The target is a DUF4325 domain-containing protein from Anaerostipes hadrus.

Target sequence: MMIQLKSFTKDAASRTKGLQLKTKLEHAIKEERNISVDFDGIDKFASPFFNNSFSALGIQYGFGTIEKIELLNISDNGKLVFDSSIENAKFLTMVKKSPLPL

Starting nanobody, numbered sequentially along the chain: EVQLVESGGGLVQPGGSLRLSCAASGFTDDNGLMSWVRQAPGKGLEWVSYILEDTGFTNYADSVKGRFTISRDNSKNTLYLQMNSLRAEDTASYYCARISMDDLLLIVWGQGTLVTVSS

Computed backbone of the complex, before any changes:
């Protein structure tokens, strides 16, 4: 299943568009389908989009499930914002005790 | 001004129960992750449980599954942790924390409430 971001948003920067993507991805995750997200045409990226889509689903369904989703045509900057969102969410919910308290 | 205030800690015997409360005030959004985090004496922080405000989805550390229950009231101003079948290793300061889904680095912490499980 492929989701084209440009079909419903001009950017990957807002909470509202992140929540729209979350709804689409959740249906596909529950069906256990191979999922790809196509970032073609998307040049703006910010944490609220990824926090409220991929990271929120990682918190609910596990980050292993999120790691199976293929990201197509994402710029280097977009990938950095995505990776930061995921790592922050993992740290907040899955980190066991270590020398680094919150 | 945002604030989290924990209460309900105290001394309890092994096998006993306590209910912790976390009163939230000043938050203007309903899209957060609320958590209980504990710190045993001389140890680091340990994540205990969380709840997503928007869906009510909950999760627990393996060490507390089946014994602890996280919940929120209908007004969504108070977070609870029901702790049953308490053990000596549950002795810790328990902190409430809220994280905004708009910026996962914005964490608000309570001051903590002490739970002591001892004979």
């Amino acid at each position: 299943m492929m989701i084209q971001l440009k079909s419903f948003t001009k950017d990957a920067a807002s909470r509202t568009k992140g929540l729209q993507l979350k709804t689409k991805l959740e249906h596909a995750i529950k069906e256990e389908r191979n999922i790809s997200v196509d970032f073609d045409g998307i040049d703006k990226f910010a944490s609220p989009f990824f926090n409220n889509s991929f990271s929120a689903l990682g918190i609910q369904y596990g980050f292993g499930t999120i790691e199976k989703i293929e990201l197509l045509n994402i710029s280097d900057n977009g990938k950095l914002v995505f990776d930061s969102s995921i790592e922050n969410a993992k740290f907040l919910t899955m980190v066991k005790k270590s020398p680094l308290p919150l | 001004e945002v604030q989290l205030v924990e209460s309900g800690g105290g001394l309890v015997q092994p096998g006993g129960s306590l209910r912790l409360s976390c009163a939230a005030s000043g938050f203007t959004d309903d899209n957060g992750l609320m958590s209980w985090v504990r710190q045993a004496p001389g140890k680091g922080l340990e994540w205990v449980s969380y709840i997503l405000e928007d869906t009510g989805f909950t999760n627990y550390a393996d060490s507390v599954k089946g014994r602890f229950t996280i919940s929120r009231d209908n007004s969504k101003n108070t977070l609870y942790l029901q702790m049953n079948s308490l053990r000596a290793e549950d002795t810790a300061s328990y902190y409430c924390a809220r994280i905004s889904m708009d910026d996962l680095l914005l964490i608000v912490w309570g001051q903590g409430t002490l739970v002591t499980v001892s004979s």

All structures and binding outcomes here are computed predictions, not laboratory measurements.

What happens in the first trial, which changes the binder's CDR3 residues isoleucine 99 to valine and methionine 101 to asparagine?

Prediction: The variant scores far below the parent sequence, meaning the best design so far, and cannot be placed reliably. In the parent, Ile99 rests on target Leu92, while Met101 lies against target Ala56 and hydrogen bonds through its backbone to target Asn51 and Asn52. A short, polar asparagine may suit that spot poorly, though neither mutation is tested alone.

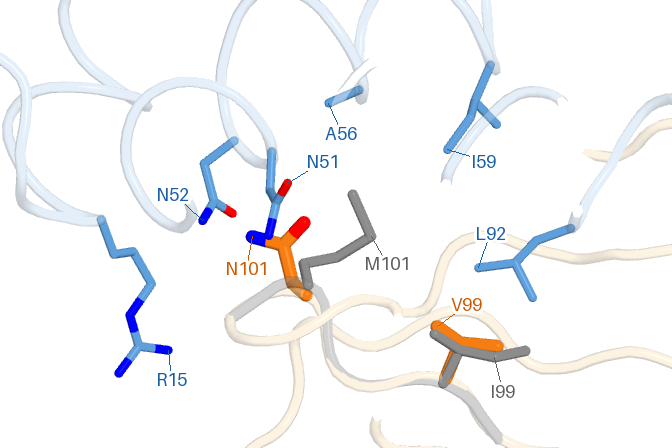
Methionine 101 to asparagine and isoleucine 99 to valine, laid onto the parent's pose near target Asn51, Asn52, Ala56 and Leu92, with old side chains gray, new ones orange and target residues blue. These views use one predicted model apiece and draw its polar contacts as dashes; the text goes by what most predictions agree on, which may be fewer bonds.

How does the binder fare with tyrosine 50 to phenylalanine in CDR2 and leucine 105 to isoleucine in CDR3?

Prediction: The modelled interaction gets weaker. Phe50 keeps the ring's contact with target Ile59 and Thr93 but lacks the hydroxyl that bonds to the Ile59 backbone. Ile105 only grazes target Asn88, where leucine sits snugly. Binder Met101 gains contact with Ile59, but binder Asp54 loses its salt bridge to target Lys22, so no single loss can be blamed.

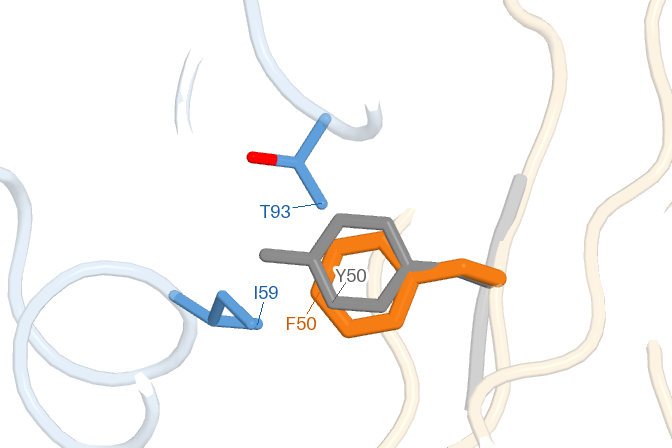
Tyrosine 50 to phenylalanine beside target Ile59 and Thr93.

What follows from phenylalanine 57 to leucine in CDR2 and leucine 105 to proline in CDR3?

Prediction: This is expected to be a much weaker binder, with no dependable placement. The parent's Phe57 lies against target Gln60 and its Leu105 against target Asn88. Leucine offers less flat surface than a ring, and proline restricts the backbone, so either could disturb the fit.

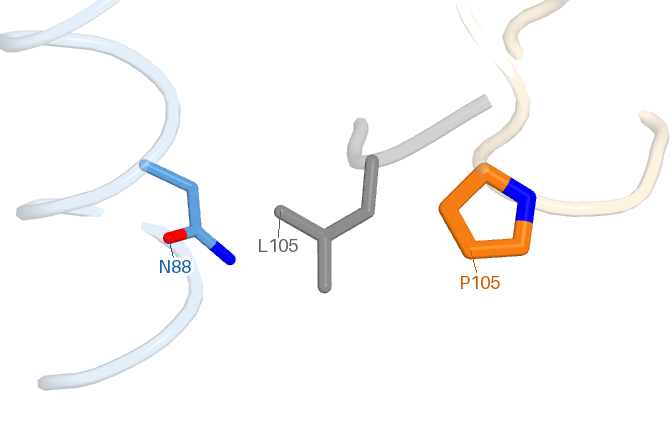
Leucine 105 to proline, laid onto the parent's pose near target Asn88.

What if a trial combines asparagine 31 to leucine in CDR1 with tyrosine 50 to asparagine?

Prediction: The pair scores far below the parent sequence, and its position on the target is uncertain. Leucine's side chain cannot reproduce the hydrogen bond from binder Asn31 to target Asn52. Asparagine at 50 also removes the ring covering target Ile59 and Thr93, so both sites plausibly lose the chemistry they need.

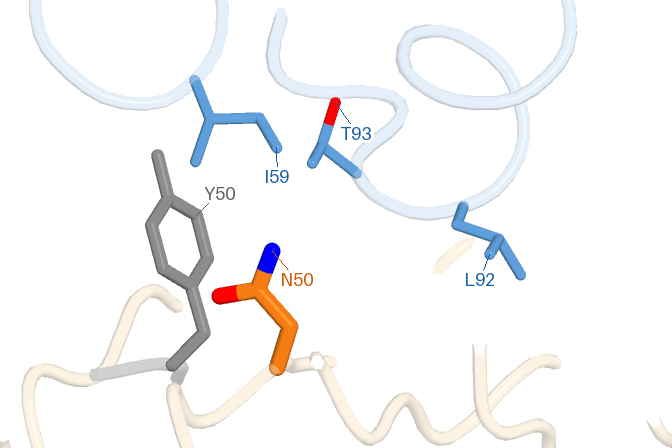
Tyrosine 50 to asparagine near target Ile59, Leu92 and Thr93.

How do phenylalanine 57 to threonine and isoleucine 99 to leucine affect the binder?

Prediction: The modelled interaction gets much weaker, and no trustworthy complex emerges. Threonine is much smaller than the ring that meets target Gln60. Leucine stays hydrophobic but branches farther from the backbone than isoleucine, which might alter the fit against target Leu92.

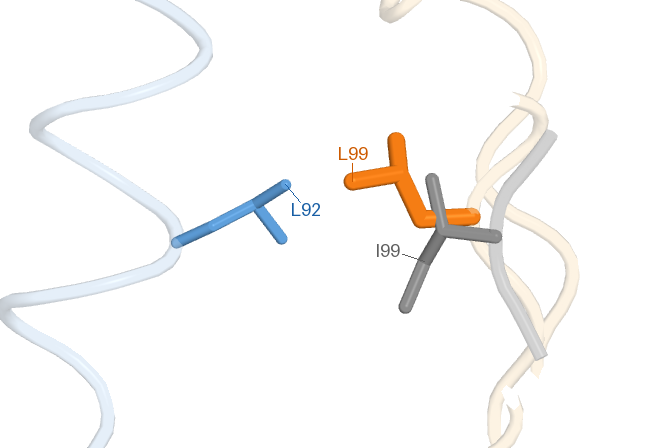
Isoleucine 99 to leucine beside target Leu92.

What comes of leucine 104 to arginine and leucine 105 to isoleucine, neighbors in CDR3?

Prediction: A far weaker binder is expected, without a reliable docking arrangement. The parent's Leu104 nestles among target Asn51, Asn88, Ala89 and Leu92. That uncharged patch probably accommodates a long, charged arginine badly, although Ile105 may contribute by loosening the contact with Asn88.

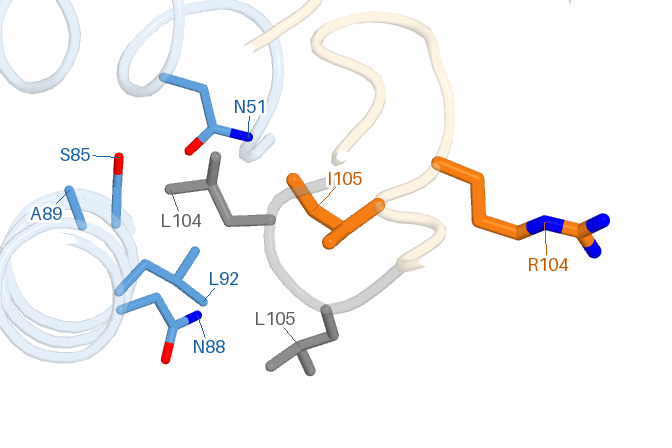
Leucine 104 to arginine and leucine 105 to isoleucine, laid onto the parent's pose near target Asn51, Asn88, Ala89 and Leu92.

What happens with aspartate 54 to glutamine in CDR2 and isoleucine 99 to valine?

Prediction: The variant scores above the parent sequence and replaces it, carrying both mutations forward. Val99 still meets target Leu92, while Gln54 gives up the salt bridge to target Lys22 and finds no lasting partner. These contacts do not explain the gain. They do suggest that the salt bridge is dispensable and that Asn101 was the likelier problem in the first trial.

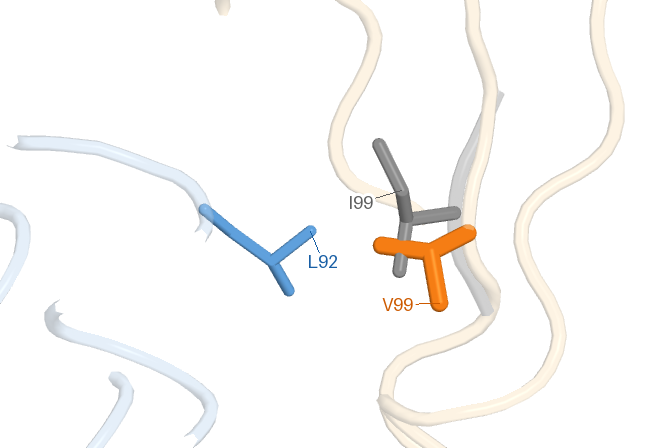
Isoleucine 99 to valine against target Leu92.

How does the binder respond to leucine 52 to threonine in CDR2 and leucine 104 to isoleucine?

Prediction: The modelled interaction gets far weaker. Thr52 retains little of leucine's contact with target Ile59, and Ile104 leaves the patch around target Ala89 to brush target Ser47. New contacts, including binder Trp47 with target Met94, suggest that the whole binder shifts. Both replacements branch close to the backbone and may lack leucine's reach.

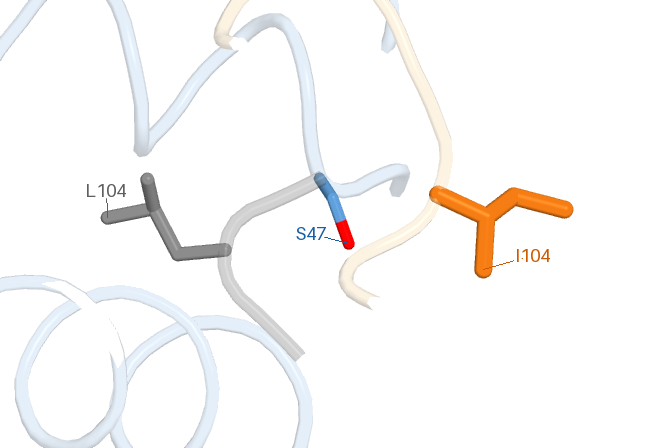
Leucine 104 to isoleucine near target Ser47, with the old binder laid onto the new pose.

What about a trial pairing tyrosine 50 to phenylalanine with leucine 104 to phenylalanine?

Prediction: This is expected to be a stronger binder, and it becomes the parent sequence. Phe104 keeps leucine's partners and also reaches target Ser55, so the ring may fill the patch more completely. Phe50 stays on target Ile59 and Thr93 without the hydrogen bond. The gain comes despite lost contacts elsewhere, including binder Leu105 with target Asn88 and the binder Met101 backbone with target Asn52.

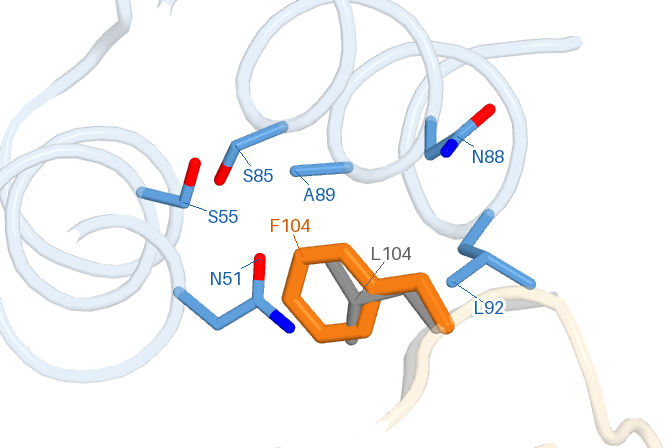
Leucine 104 to phenylalanine among target Asn51, Ser55, Asn88, Ala89 and Leu92.

What do phenylalanine 104 to threonine and isoleucine 107 to tryptophan do in CDR3?

Prediction: Together they score far below the parent sequence. Thr104 abandons the ring's patch and only skims target Ser47. Trp107 keeps isoleucine's contact with target Leu92 and adds target Leu100, and binder Asp30 gains a salt bridge to target Arg15. These additions apparently cannot make up for the vacated patch.

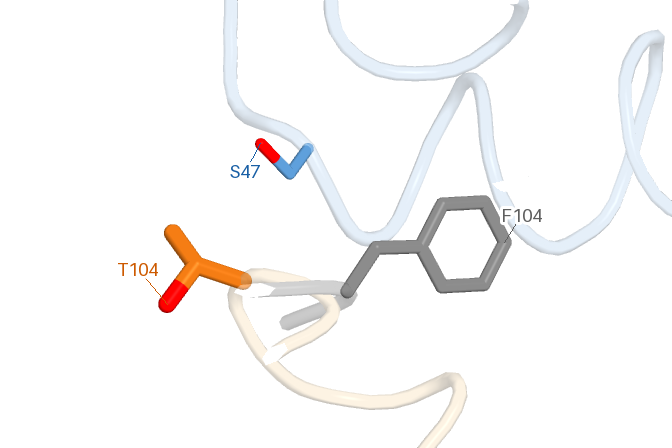
Phenylalanine 104 to threonine near target Ser47, with the old binder laid onto the new pose.

What is the effect of phenylalanine 57 to tryptophan and phenylalanine 104 to tryptophan?

Prediction: The modelled interaction gets much weaker, and the binder has no convincing placement. Tryptophan preserves aromatic character but needs more room. It may crowd target Gln60 from position 57, or overfill the space between target Ser55 and Ala89 from position 104.

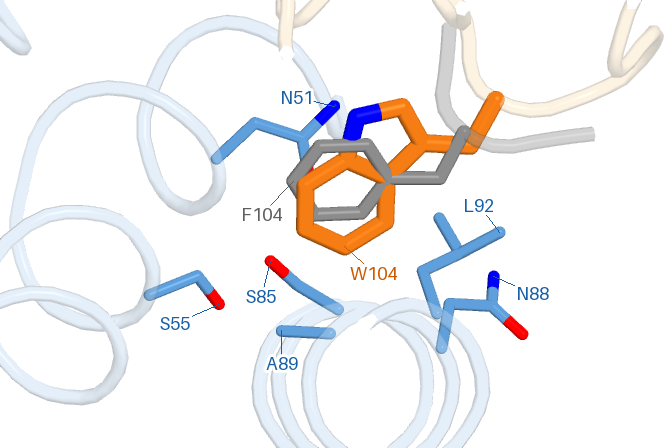
Phenylalanine 104 to tryptophan near target Asn51, Ser55, Asn88, Ala89 and Leu92.

How does the binder fare with glycine 32 to alanine in CDR1 and leucine 106 to asparagine in CDR3?

Prediction: The variant scores above the parent sequence, so both mutations are kept. Neither position holds a persistent contact with the target before or after, leaving the gain unexplained by contacts. Alanine might steady its loop, and asparagine might suit a solvent-facing position better than leucine.

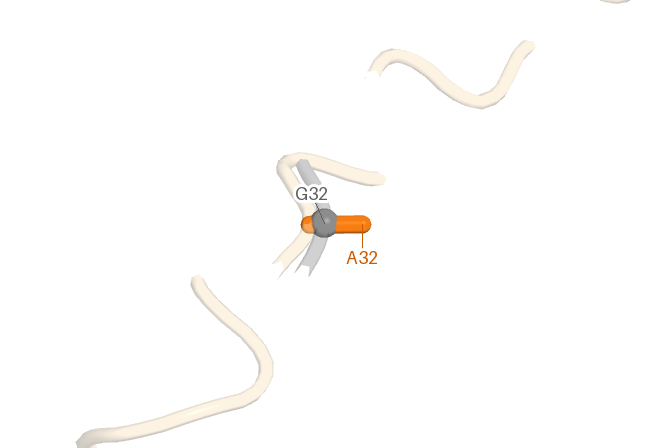
Glycine 32 to alanine, with no target residue close enough to be drawn.

What results from leucine 33 to isoleucine in CDR1 and leucine 105 to tyrosine?

Prediction: The variant scores about level with the parent sequence, which stays in place. Ile33 keeps contact with target Leu92 and Thr93 and adds Ile59. Tyr105 settles against target Asn88, which leucine now hardly reaches, and hydrogen bonds to it and to target Ser84. The extra contacts bring no predicted advantage, perhaps because the new bonds merely replace bonds to water.

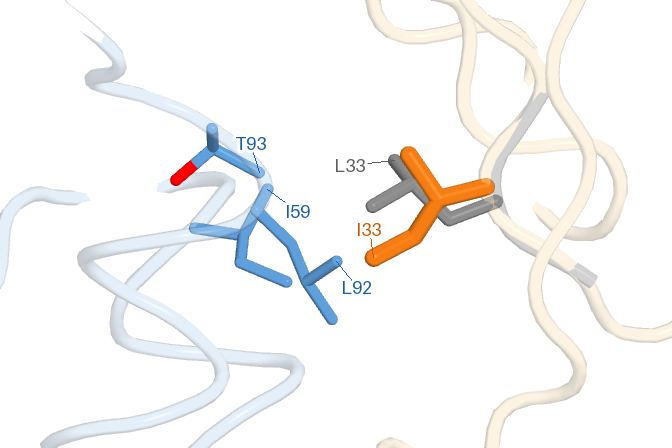
Leucine 33 to isoleucine beside target Ile59, Leu92 and Thr93.

What if aspartate 29 to glutamate in CDR1 accompanies aspartate 102 to asparagine in CDR3?

Prediction: A much weaker binder is expected. The parent's Asp102 forms a salt bridge with target Arg15 and a hydrogen bond with target Asn52, whereas neutral Asn102 makes only glancing contacts there. Glu29 loses just a faint touch on Arg15, making the missing charge at 102 the likelier cause.

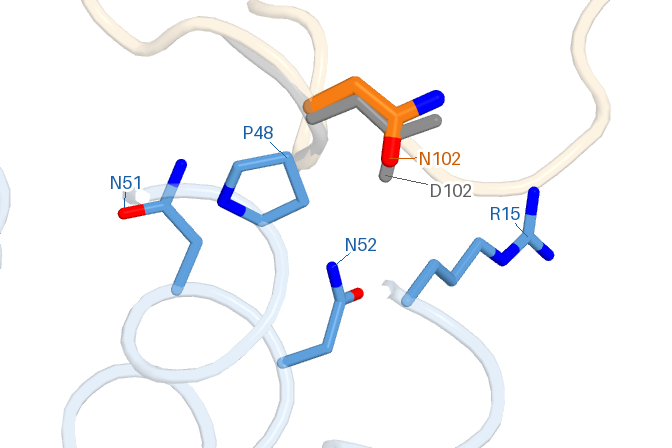
Aspartate 102 to asparagine near target Arg15, Pro48, Asn51 and Asn52.

How does a trial of phenylalanine 57 to leucine with aspartate 103 to phenylalanine in CDR3 turn out?

Prediction: It scores far below the parent sequence. Leu57 still meets target Gln60 and adds Ile59, while Phe103, like the aspartate it replaces, stays only loosely in touch with target Asn51. Binder Asp102 no longer lies against target Arg15, though it gains a backbone bond to Asn51. A bulky neighbor may unsettle Asp102, but the contacts do not clearly account for so large a drop.

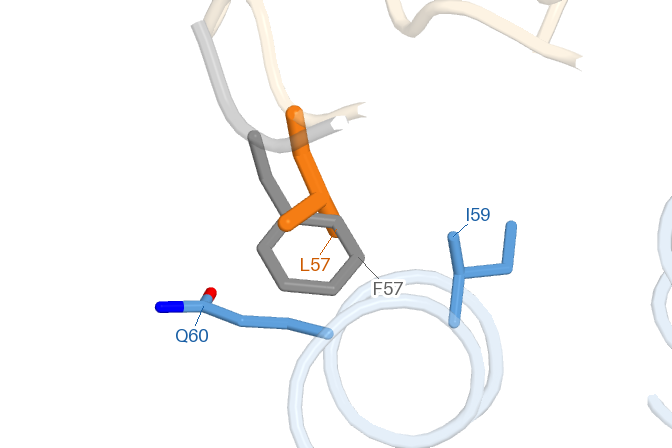
Phenylalanine 57 to leucine beside target Ile59 and Gln60.

What follows from aspartate 30 to asparagine in CDR1 and isoleucine 107 to valine?

Prediction: The modelled interaction gets weaker. Asn30 loses aspartate's slight contact with target Arg15, along with a negative charge that could attract it. Val107, a carbon smaller than isoleucine, scarcely reaches target Leu92. Either small loss could be responsible.

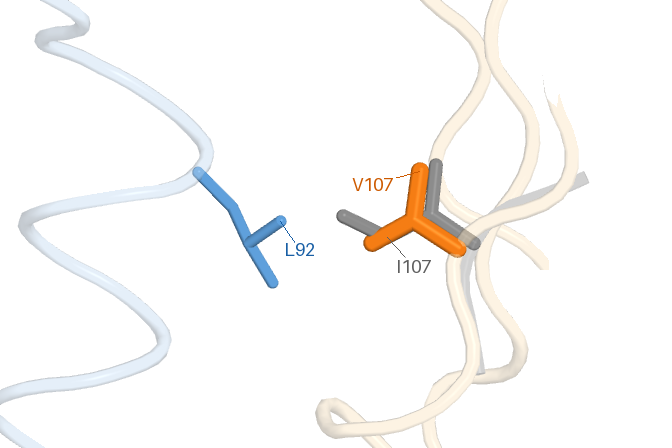
Isoleucine 107 to valine near target Leu92.

What happens with phenylalanine 50 to tyrosine and phenylalanine 104 to leucine, which restore the starting residues?

Prediction: This is expected to be a far weaker binder than the parent sequence. Tyr50 lies on target Ile59 and Thr93 without regaining its hydrogen bond, and Leu104 loses the reach to target Ser55. The result supports the phenylalanines as a pair, without separating their contributions.

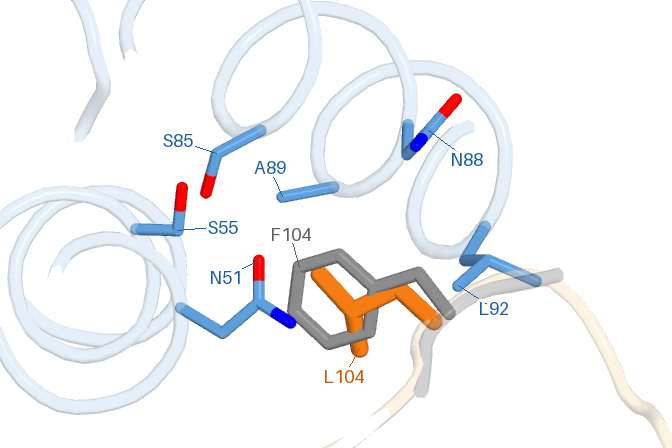
Phenylalanine 104 to leucine among target Asn51, Ser55, Asn88, Ala89 and Leu92.

How do leucine 33 to tryptophan and serine 35 to phenylalanine, both in CDR1, affect the binder?

Prediction: The variant scores far below the parent sequence. Trp33 adds target Ile59 and Ala89 to leucine's contacts with Leu92 and Thr93, and Phe35 presses on Leu92, which serine only brushes. However, binder Phe50 loses target Thr93, suggesting that the added bulk disrupts an already close fit.

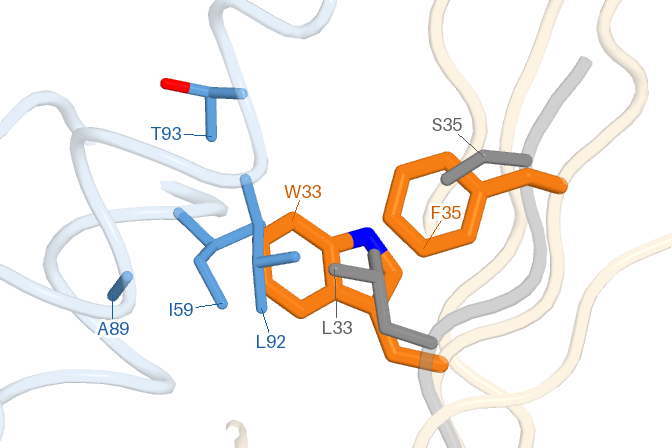
Leucine 33 to tryptophan and serine 35 to phenylalanine near target Ile59, Ala89, Leu92 and Thr93.

Which design comes out best overall?

Prediction: The design with Ala32, Phe50, Gln54, Val99, Phe104 and Asn106 scores far above the starting nanobody and has a confidently modelled interface.

Its sequence is: EVQLVESGGGLVQPGGSLRLSCAASGFTDDNALMSWVRQAPGKGLEWVSFILEQTGFTNYADSVKGRFTISRDNSKNTLYLQMNSLRAEDTASYYCARVSMDDFLNIVWGQGTLVTVSS

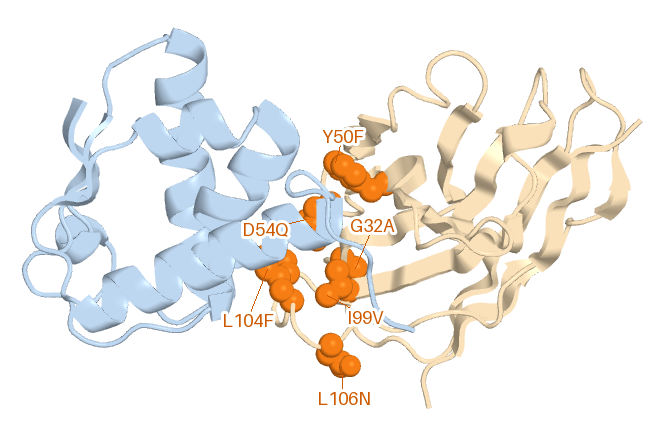
The final complex, with the target pale blue, the binder pale orange and side chains that differ from the start shown as orange spheres.

What does this target want from a binder?

The predictions favor well-fitted hydrophobic side chains on the target's helices. Phenylalanine at binder position 104 covers target Asn51, Ser55, Asn88, Ala89 and Leu92. Binder Leu33, Val99 and Ile107 gather around target Leu92, binder Phe50 and Leu52 cover target Ile59, and binder Phe57 meets target Gln60. Framework residues Leu45 and Trp109 add contact with target Leu100.

The favored polar contacts center on target Arg15, Asn51 and Asn52. They call for a negative charge at binder 102, a hydrogen-bonding side chain such as asparagine at 31, and methionine at 101, with its backbone bonds and its contact with target Ala56. The salt bridge to target Lys22 appears unnecessary.

Since every trial pairs mutations, single-position lessons remain inferences. The predictions argue against charged, beta-branched or oversized residues at binder 104, replacing Phe57, neutralizing Asp102, small polar residues at 50 or 52, and large rings at 33 and 35 together. They favor a close fit over simply adding contacts.